The target was the bacterial 23S rRNA (guanosine(2251)-2'-O)-methyltransferase RlmB.

Target sequence: MTEYLYGHHSVIECMRAGRRKIHEIFLVDPDKNPEIVSLARSQKIPLKHVEKHFIEKQVRDFKHQGIAAKVDSYSYVDFDDLDFEKTPSFIIACDSMTDPQNFGALCRSAYCFGVEAILLPKDRSVEVTPAVVATSAGACEHLKISRVVNLVRSLESLKEKGYWIFAADQKAKNKLEHLKTYDKVVVVAGSEGEGLRPLVSKCCDDSFSIPMKGNFDSLNVAQAMTIVCYELSKRGPSPLKN

Starting minibinder sequence: MDLEEEARRMVDEYIAEYGEDVEDPPEFAAEMLLALTAEYRRRLAATGLSPDEQEDQLIEARRHIRKFVLEWVDRRQ

Co-folded model of the target and the binder:
Amino acid sequence: MTEYLYGHHSVIECMRAGRRKIHEIFLVDPDKNPEIVSLARSQKIPLKHVEKHFIEKQVRDFKHQGIAAKVDSYSYVDFDDLDFEKTPSFIIACDSMTDPQNFGALCRSAYCFGVEAILLPKDRSVEVTPAVVATSAGACEHLKISRVVNLVRSLESLKEKGYWIFAADQKAKNKLEHLKTYDKVVVVAGSEGEGLRPLVSKCCDDSFSIPMKGNFDSLNVAQAMTIVCYELSKRGPSPLKN
Amino acid sequence: MDLEEEARRMVDEYIAEYGEDVEDPPEFAAEMLLALTAEYRRRLAATGLSPDEQEDQLIEARRHIRKFVLEWVDRRQ
Repeated sequence: MTEYLYGHHSVIECMRAGRRKIHEIFLVDPDKNPEIVSLARSQKIPLKHVEKHFIEKQVRDFKHQGIAAKVDSYSYVDFDDLDFEKTPSFIIACDSMTDPQNFGALCRSAYCFGVEAILLPKDRSVEVTPAVVATSAGACEHLKISRVVNLVRSLESLKEKGYWIFAADQKAKNKLEHLKTYDKVVVVAGSEGEGLRPLVSKCCDDSFSIPMKGNFDSLNVAQAMTIVCYELSKRGPSPLKN
Repeated sequence: MDLEEEARRMVDEYIAEYGEDVEDPPEFAAEMLLALTAEYRRRLAATGLSPDEQEDQLIEARRHIRKFVLEWVDRRQ
């Protein structure tokens, strides 16, 4: 099974991550893409100079930037292969998330702030598609994303691995910064209008709120998770940058 | 003794025995949760319940244990 990645960041991060086979790279203007050309040569990936029309046949998103790659399907990580011994650890569990734009933005934030893994339900959920990779600026290629048959069972298994499981709730007494107390944390992100499924909600050990001064009821889920990812990135020895 | 009271007793006894001079309450809590969950699982294995019934009861007991452990950690923050 193959698909077409498109755009500079999608293609170059796929090449850098090296986690799925790249069959061929298509460039409208190789001279404007010297890093992709260099990586393709060093990785012995076939590179083809093509007209813009060729890419447009394969990719419906007009933001392809004259760059496409034929690749294998996205390489999900089996849940049991995740590293549960690393500390501190932060895992995001998505429940009923279906919007590719929200998911792509969430992936970008997760990568930027060192999220250990993302869990998705196998059914009725977003998938890592070329559009999601593009929205994430290629971050999906570096992340450990696991598709699970039963999210409730995966969350219960994480409890046995020492994780605390939290849900966002604007009415919660505990504030987001309190979660930094714990070394192993799961945050469950729900759908934009439906919240968490009842059995998933019952798995959560507690809830937290993000303090806000404005009168809006909530943030968009991707925005909220960016704030969560940043706050939790402050756990442990962490020189974010000099 | 109902499940909630049993969970409270298990947590209180563990803290009484091992909880003196705890320097890192969240780390101690993680160790306590693993130990108490394993102990409760051993008790269930002796009951003759089916594997599915054992898992259901473990999940319920663990929610109570985790509630009391989380409350103990929160008070020490």

The structures and binding effects described here, however plausible, were computed and not measured.

The first trial made the binder swaps I59→L + R63→Q + R66→K, all in helix 3. I59 had rested against target E156, and R63 had sat near the like charges of target K159 and K202. R66 had lain against target K159 and W164, hydrogen-bonded to the Y163 backbone and formed a salt bridge with D205. This variant was predicted to bind far worse than the parent sequence, meaning the best design so far. It could not be placed reliably on the target. Lysine may have lacked arginine's reach and hydrogen bonding at position 66, but no swap could be blamed individually.

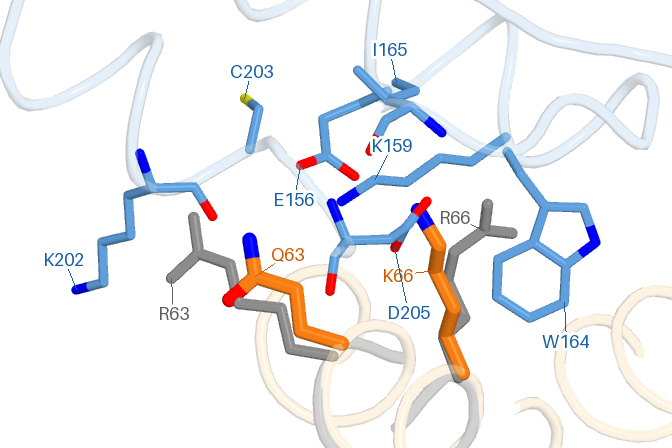
R66→K and R63→Q overlaid on the parent pose near target K159, W164, K202 and D205, with old side chains gray, new ones orange and target residues blue. Here and below, any dashes link polar atoms that lie close in one sampled model; the discussion ignores those that don't recur across predictions.

Trial 2 combined R62→D + R63→E + L70→H. Binder R62 had formed salt bridges with target E156 and E160, R63 had neighbored the target lysines, and L70 had nestled against target W164, Y182, D205 and D206. Judged against the parent sequence, the swaps greatly diminished predicted binding. No dependable pose emerged. Possible causes were an acid facing the target's glutamates and a polar ring replacing leucine.

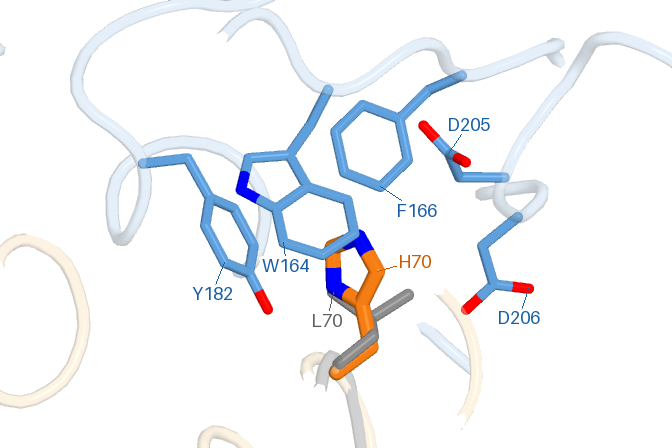
L70→H overlaid on the parent pose beside target W164, Y182, D205 and D206.

Trial 3 introduced P26→E + R62→M + R63→L. P26, in binder helix 2, had touched target T181, while R62 had paired with the target's glutamates and R63 had lain near its lysines. Predicted binding went sharply down, and the binder's position became uncertain. Methionine could not have kept the R62 salt bridges, which may have contributed.

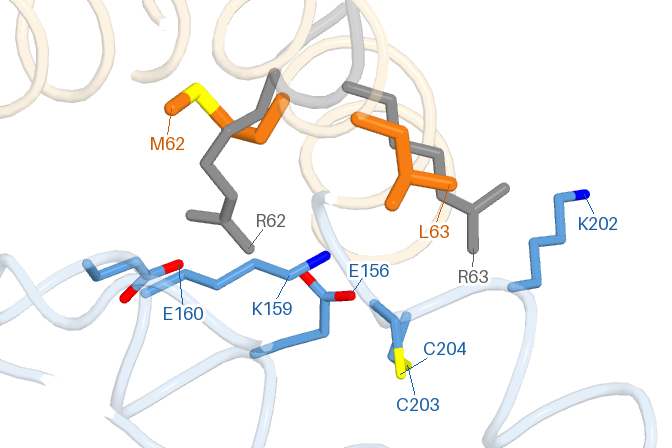
R62→M and R63→L with target E156, K159, E160 and K202.

Trial 4 tested L34→F + L70→Q + Q77→E. On the target, helix 2 residue L34 had grazed E160, L70 had contacted W164 and Y182, and the binder's terminal Q77 had leaned on T181. The combination severely weakened modelled binding. No new contacts could be trusted, although lost hydrophobic packing at position 70 was one candidate explanation.

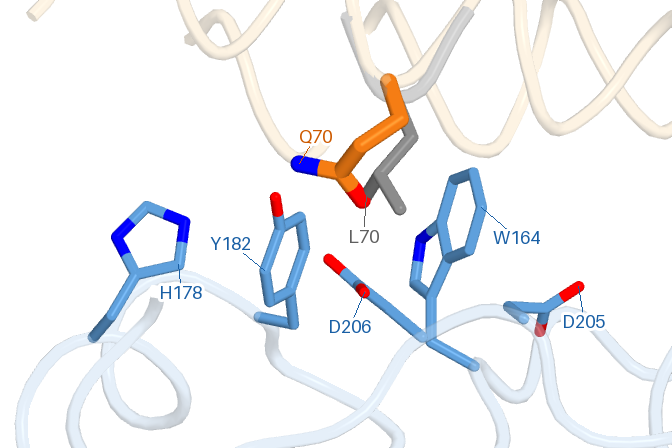
L70→Q overlaid on the parent pose near target W164, H178 and Y182.

Trial 5 made only L70→D, replacing the leucine that lay against target W164, Y182, D205 and D206. Computed affinity turned out far lower, with no well-defined complex. Aspartate probably covered the aromatic rings poorly while bringing a negative charge toward the target's aspartates.

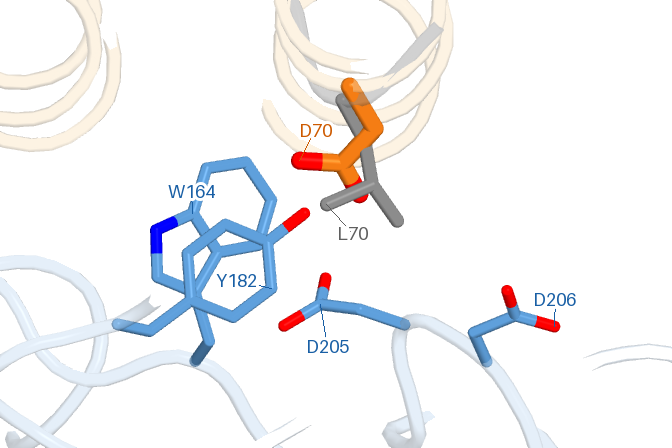
L70→D overlaid on the parent pose among target W164, Y182, D205 and D206.

Trial 6 combined R41→L + R66→S + D74→E. R41, in binder helix 2, had formed a salt bridge with target E160, and R66 had spanned target K159, Y163, W164 and D205. Binder D74 had hydrogen-bonded to target H178 and Y182, close to D206. With these swaps, the modelled complex seemed much more loosely bound, and its geometry was unresolved. Removing both arginines plausibly cost their salt bridges, though the effects could not be separated.

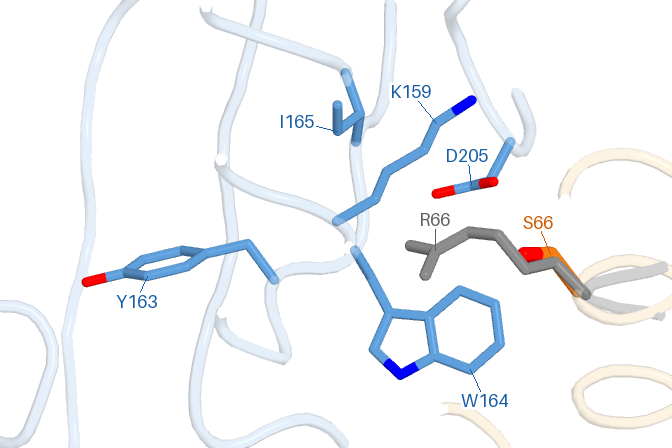
R66→S overlaid on the parent pose near target K159, Y163, W164 and D205.

Trial 7 made P26→M + L70→M + Q77→D. Binder P26 and Q77 had both touched target T181, and L70 had met the target's aromatic patch at W164 and Y182. In the prediction, this binder greatly underperformed the parent sequence. It found no convincing placement. Keeping position 70 hydrophobic was not enough here, perhaps because leucine's shape mattered or because the other swaps were disruptive.

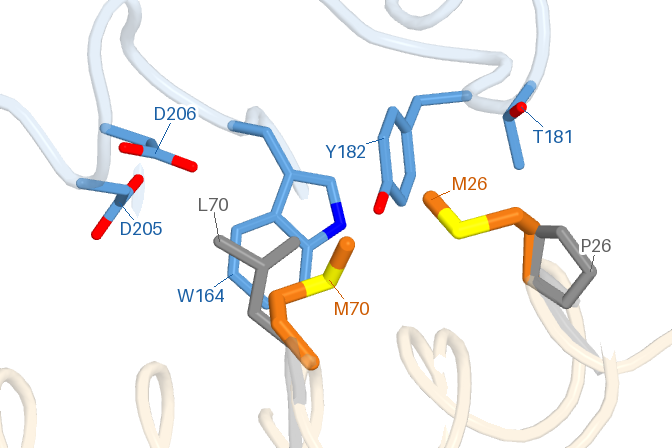
L70→M and P26→M overlaid on the parent pose with target W164, T181 and Y182.

Trial 8 tested I59→K, at the isoleucine resting on target E156. Relative to the parent sequence, the swap reduced predicted binding, though less drastically than the earlier swaps. K59 still touched E156 but formed no salt bridge, and binder L70 lost contact with target D206. The flexible lysine may have seated helix 3 less well, with no charge pairing to compensate.

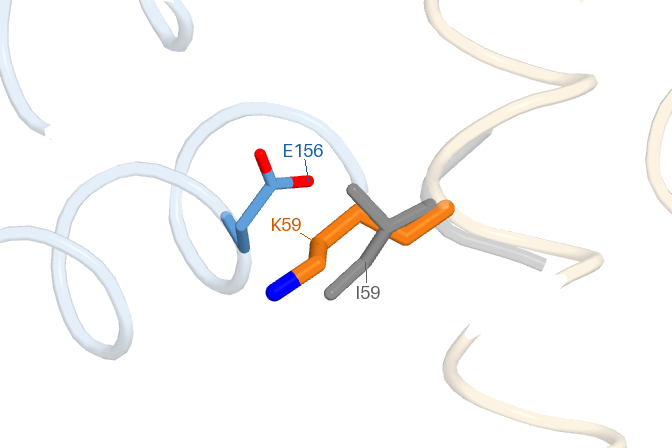
I59→K beside target E156.

Trial 9 isolated L70→Q, again replacing the leucine on target W164, Y182, D205 and D206. Computed binding fell steeply, leaving no reliable pose. Because glutamine is neutral, charge repulsion could not explain both this result and that of L70→D. The likelier common cause was the loss of a nonpolar surface against the aromatic rings.

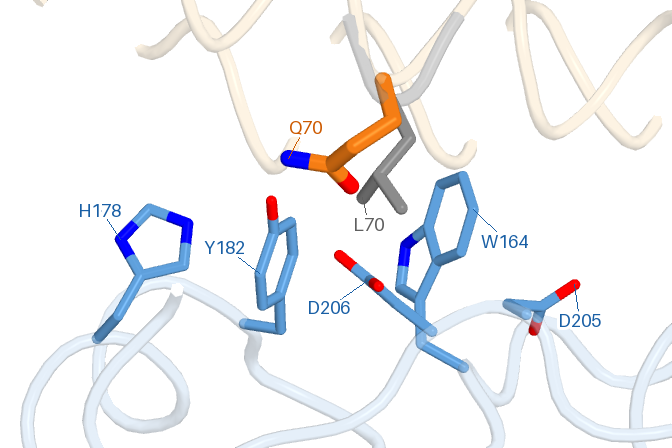
L70→Q overlaid on the parent pose with target W164, Y182, D205 and D206.

Trial 10 introduced L58→N + R66→G + Q77→N. Binder L58 had only brushed target E160, R66 had reached across target W164 to D205, and Q77 had touched target T181. The swaps greatly weakened predicted binding, and the new contacts could not be determined. Glycine removed the arginine side chain and may also have destabilized helix 3, but its share of the loss was unknown.

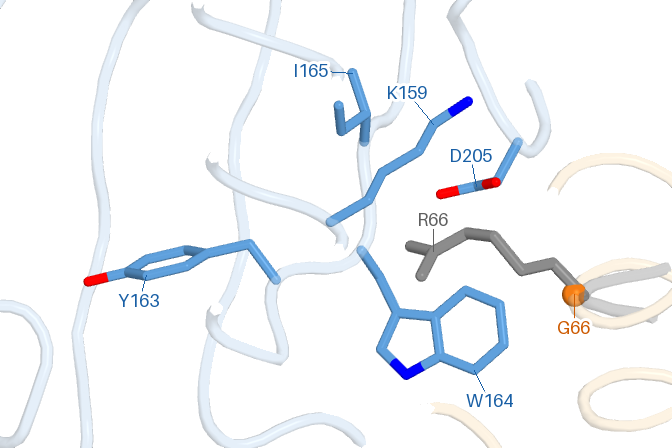
R66→G overlaid on the parent pose near target K159, Y163, W164 and D205.

Trial 11 made A30→N in binder helix 2, where alanine had made no lasting contact with the target. Predicted affinity turned out higher, and this variant replaced the starting design as the parent sequence. N30 lightly touched target G162 and W164. The longer, polar side chain may have begun to fill a gap, although such faint contacts explained the gain only partly.

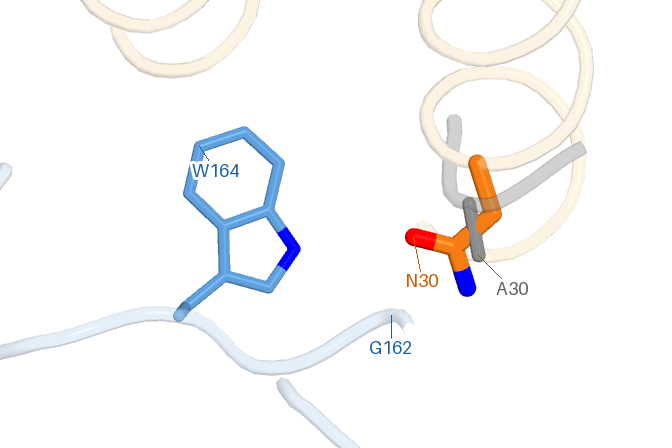
A30→N with target G162 and W164.

Trial 12 tested Q57→R, at a helix 3 position with no persistent target contact. The modelled complex seemed about as tightly bound as before, and the swap was not kept. Arginine found no steady partner either, which probably explained why the added charge mattered so little.

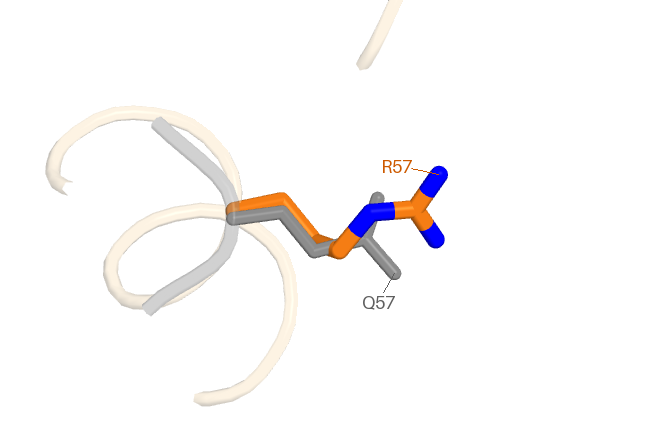
Q57→R, with no target residue near enough to be drawn.

Trial 13 reversed a charge with D74→R. In the current parent sequence, binder D74 had hydrogen-bonded to target N174 and sat near the like charge of target D206. The variant roughly matched the parent sequence in predicted binding and was not carried forward. R74 formed a salt bridge with D206 but gave up the bond to N174, so gain and loss may have cancelled.

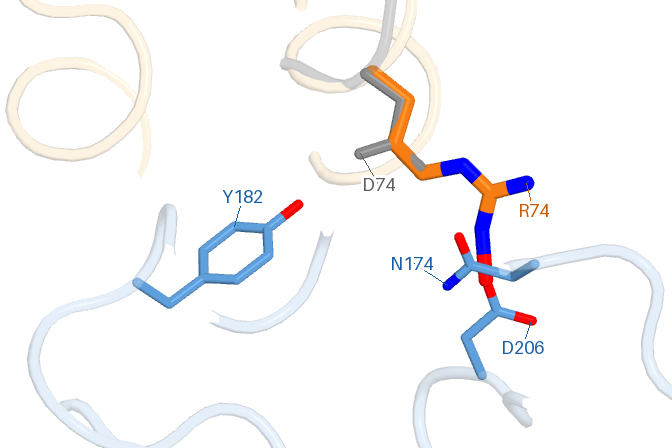
D74→R with target N174, Y182 and D206.

Trial 14 combined P26→S + L33→Q + D74→R. Binder P26 had rested on target T181, L33 had lain against target W164, and D74 had bonded to target N174. Judged against the parent sequence, the set improved predicted binding, and all three swaps were carried forward. S26 and Q33 preserved the old packing while adding hydrogen bonds to the target backbone at T181 and K159, respectively, and R74 again paired with target D206. Binder N30 and L34 settled against target G162 and E160, while L70 lost its contact with D206. Since D74→R alone had changed little, the helix 2 swaps probably contributed, separately or in concert with it.

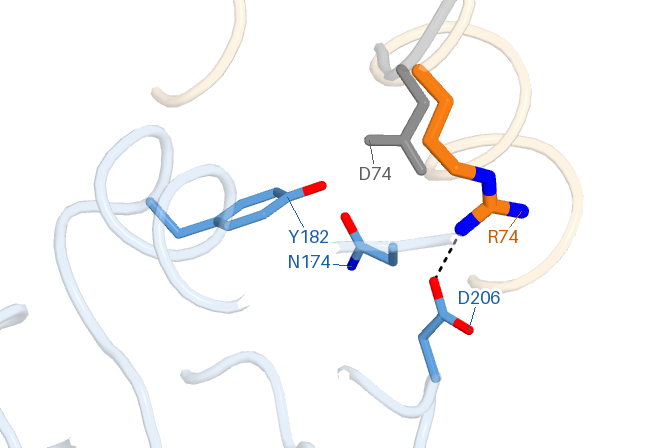
D74→R in the combined variant, beside target N174, Y182 and D206.

Trial 15 made R62→E. Binder R62 had formed salt bridges with target E156 and E160, hydrogen-bonded to the E156 backbone and pressed against K159 and E160. Predicted binding dropped far below that of the parent sequence, which was retained. E62 was left facing the like charge of E156, and binder R63 also lost a salt bridge to that residue. Turning attraction into repulsion at this acidic patch was the likely cause.

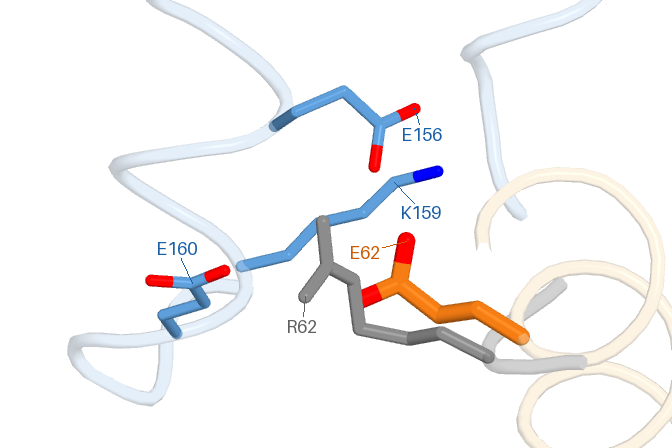
R62→E with target E156, K159 and E160.

The best design overall came from trial 14 and carried P26→S + A30→N + L33→Q + D74→R. It was predicted to bind far better than the starting design, with a confidently modelled interface.

Final sequence: MDLEEEARRMVDEYIAEYGEDVEDPSEFANEMQLALTAEYRRRLAATGLSPDEQEDQLIEARRHIRKFVLEWVRRRQ

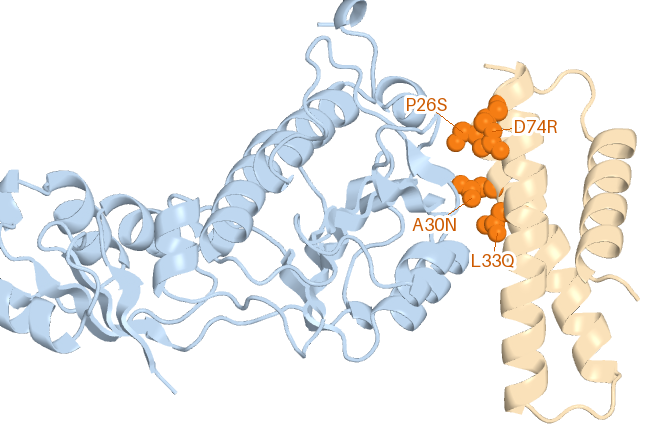
The whole final complex, with the target pale blue, the binder pale orange and side chains that differ from the start as orange spheres.

Taken together, the predictions favored a binder whose helix 3 laid nonpolar side chains on the target's aromatic patch. Binder V69, L70 and V73 covered target W164 and Y182, and leucine was the preferred residue at position 70. Around this patch, the models favored arginines facing the target's acids: R41 at E160, R62 at E156 and E160, and R66 at D205. The evidence was clearest for R62, since R41 and R66 were changed only alongside other residues. Binder R74 paired with target D206 but brought no clear gain alone.

On helix 2, the predictions favored neutral polar side chains able to reach the target's backbone. In the final model, binder S26, N30 and Q33 hydrogen-bonded to target T181, G162 and K159, respectively, though only the swap at position 30 was tested by itself. The changes to avoid, by these predictions, were a polar or acidic residue at binder position 70, an acid at 62, lysine at 59 and, more tentatively, the loss of arginine at 66.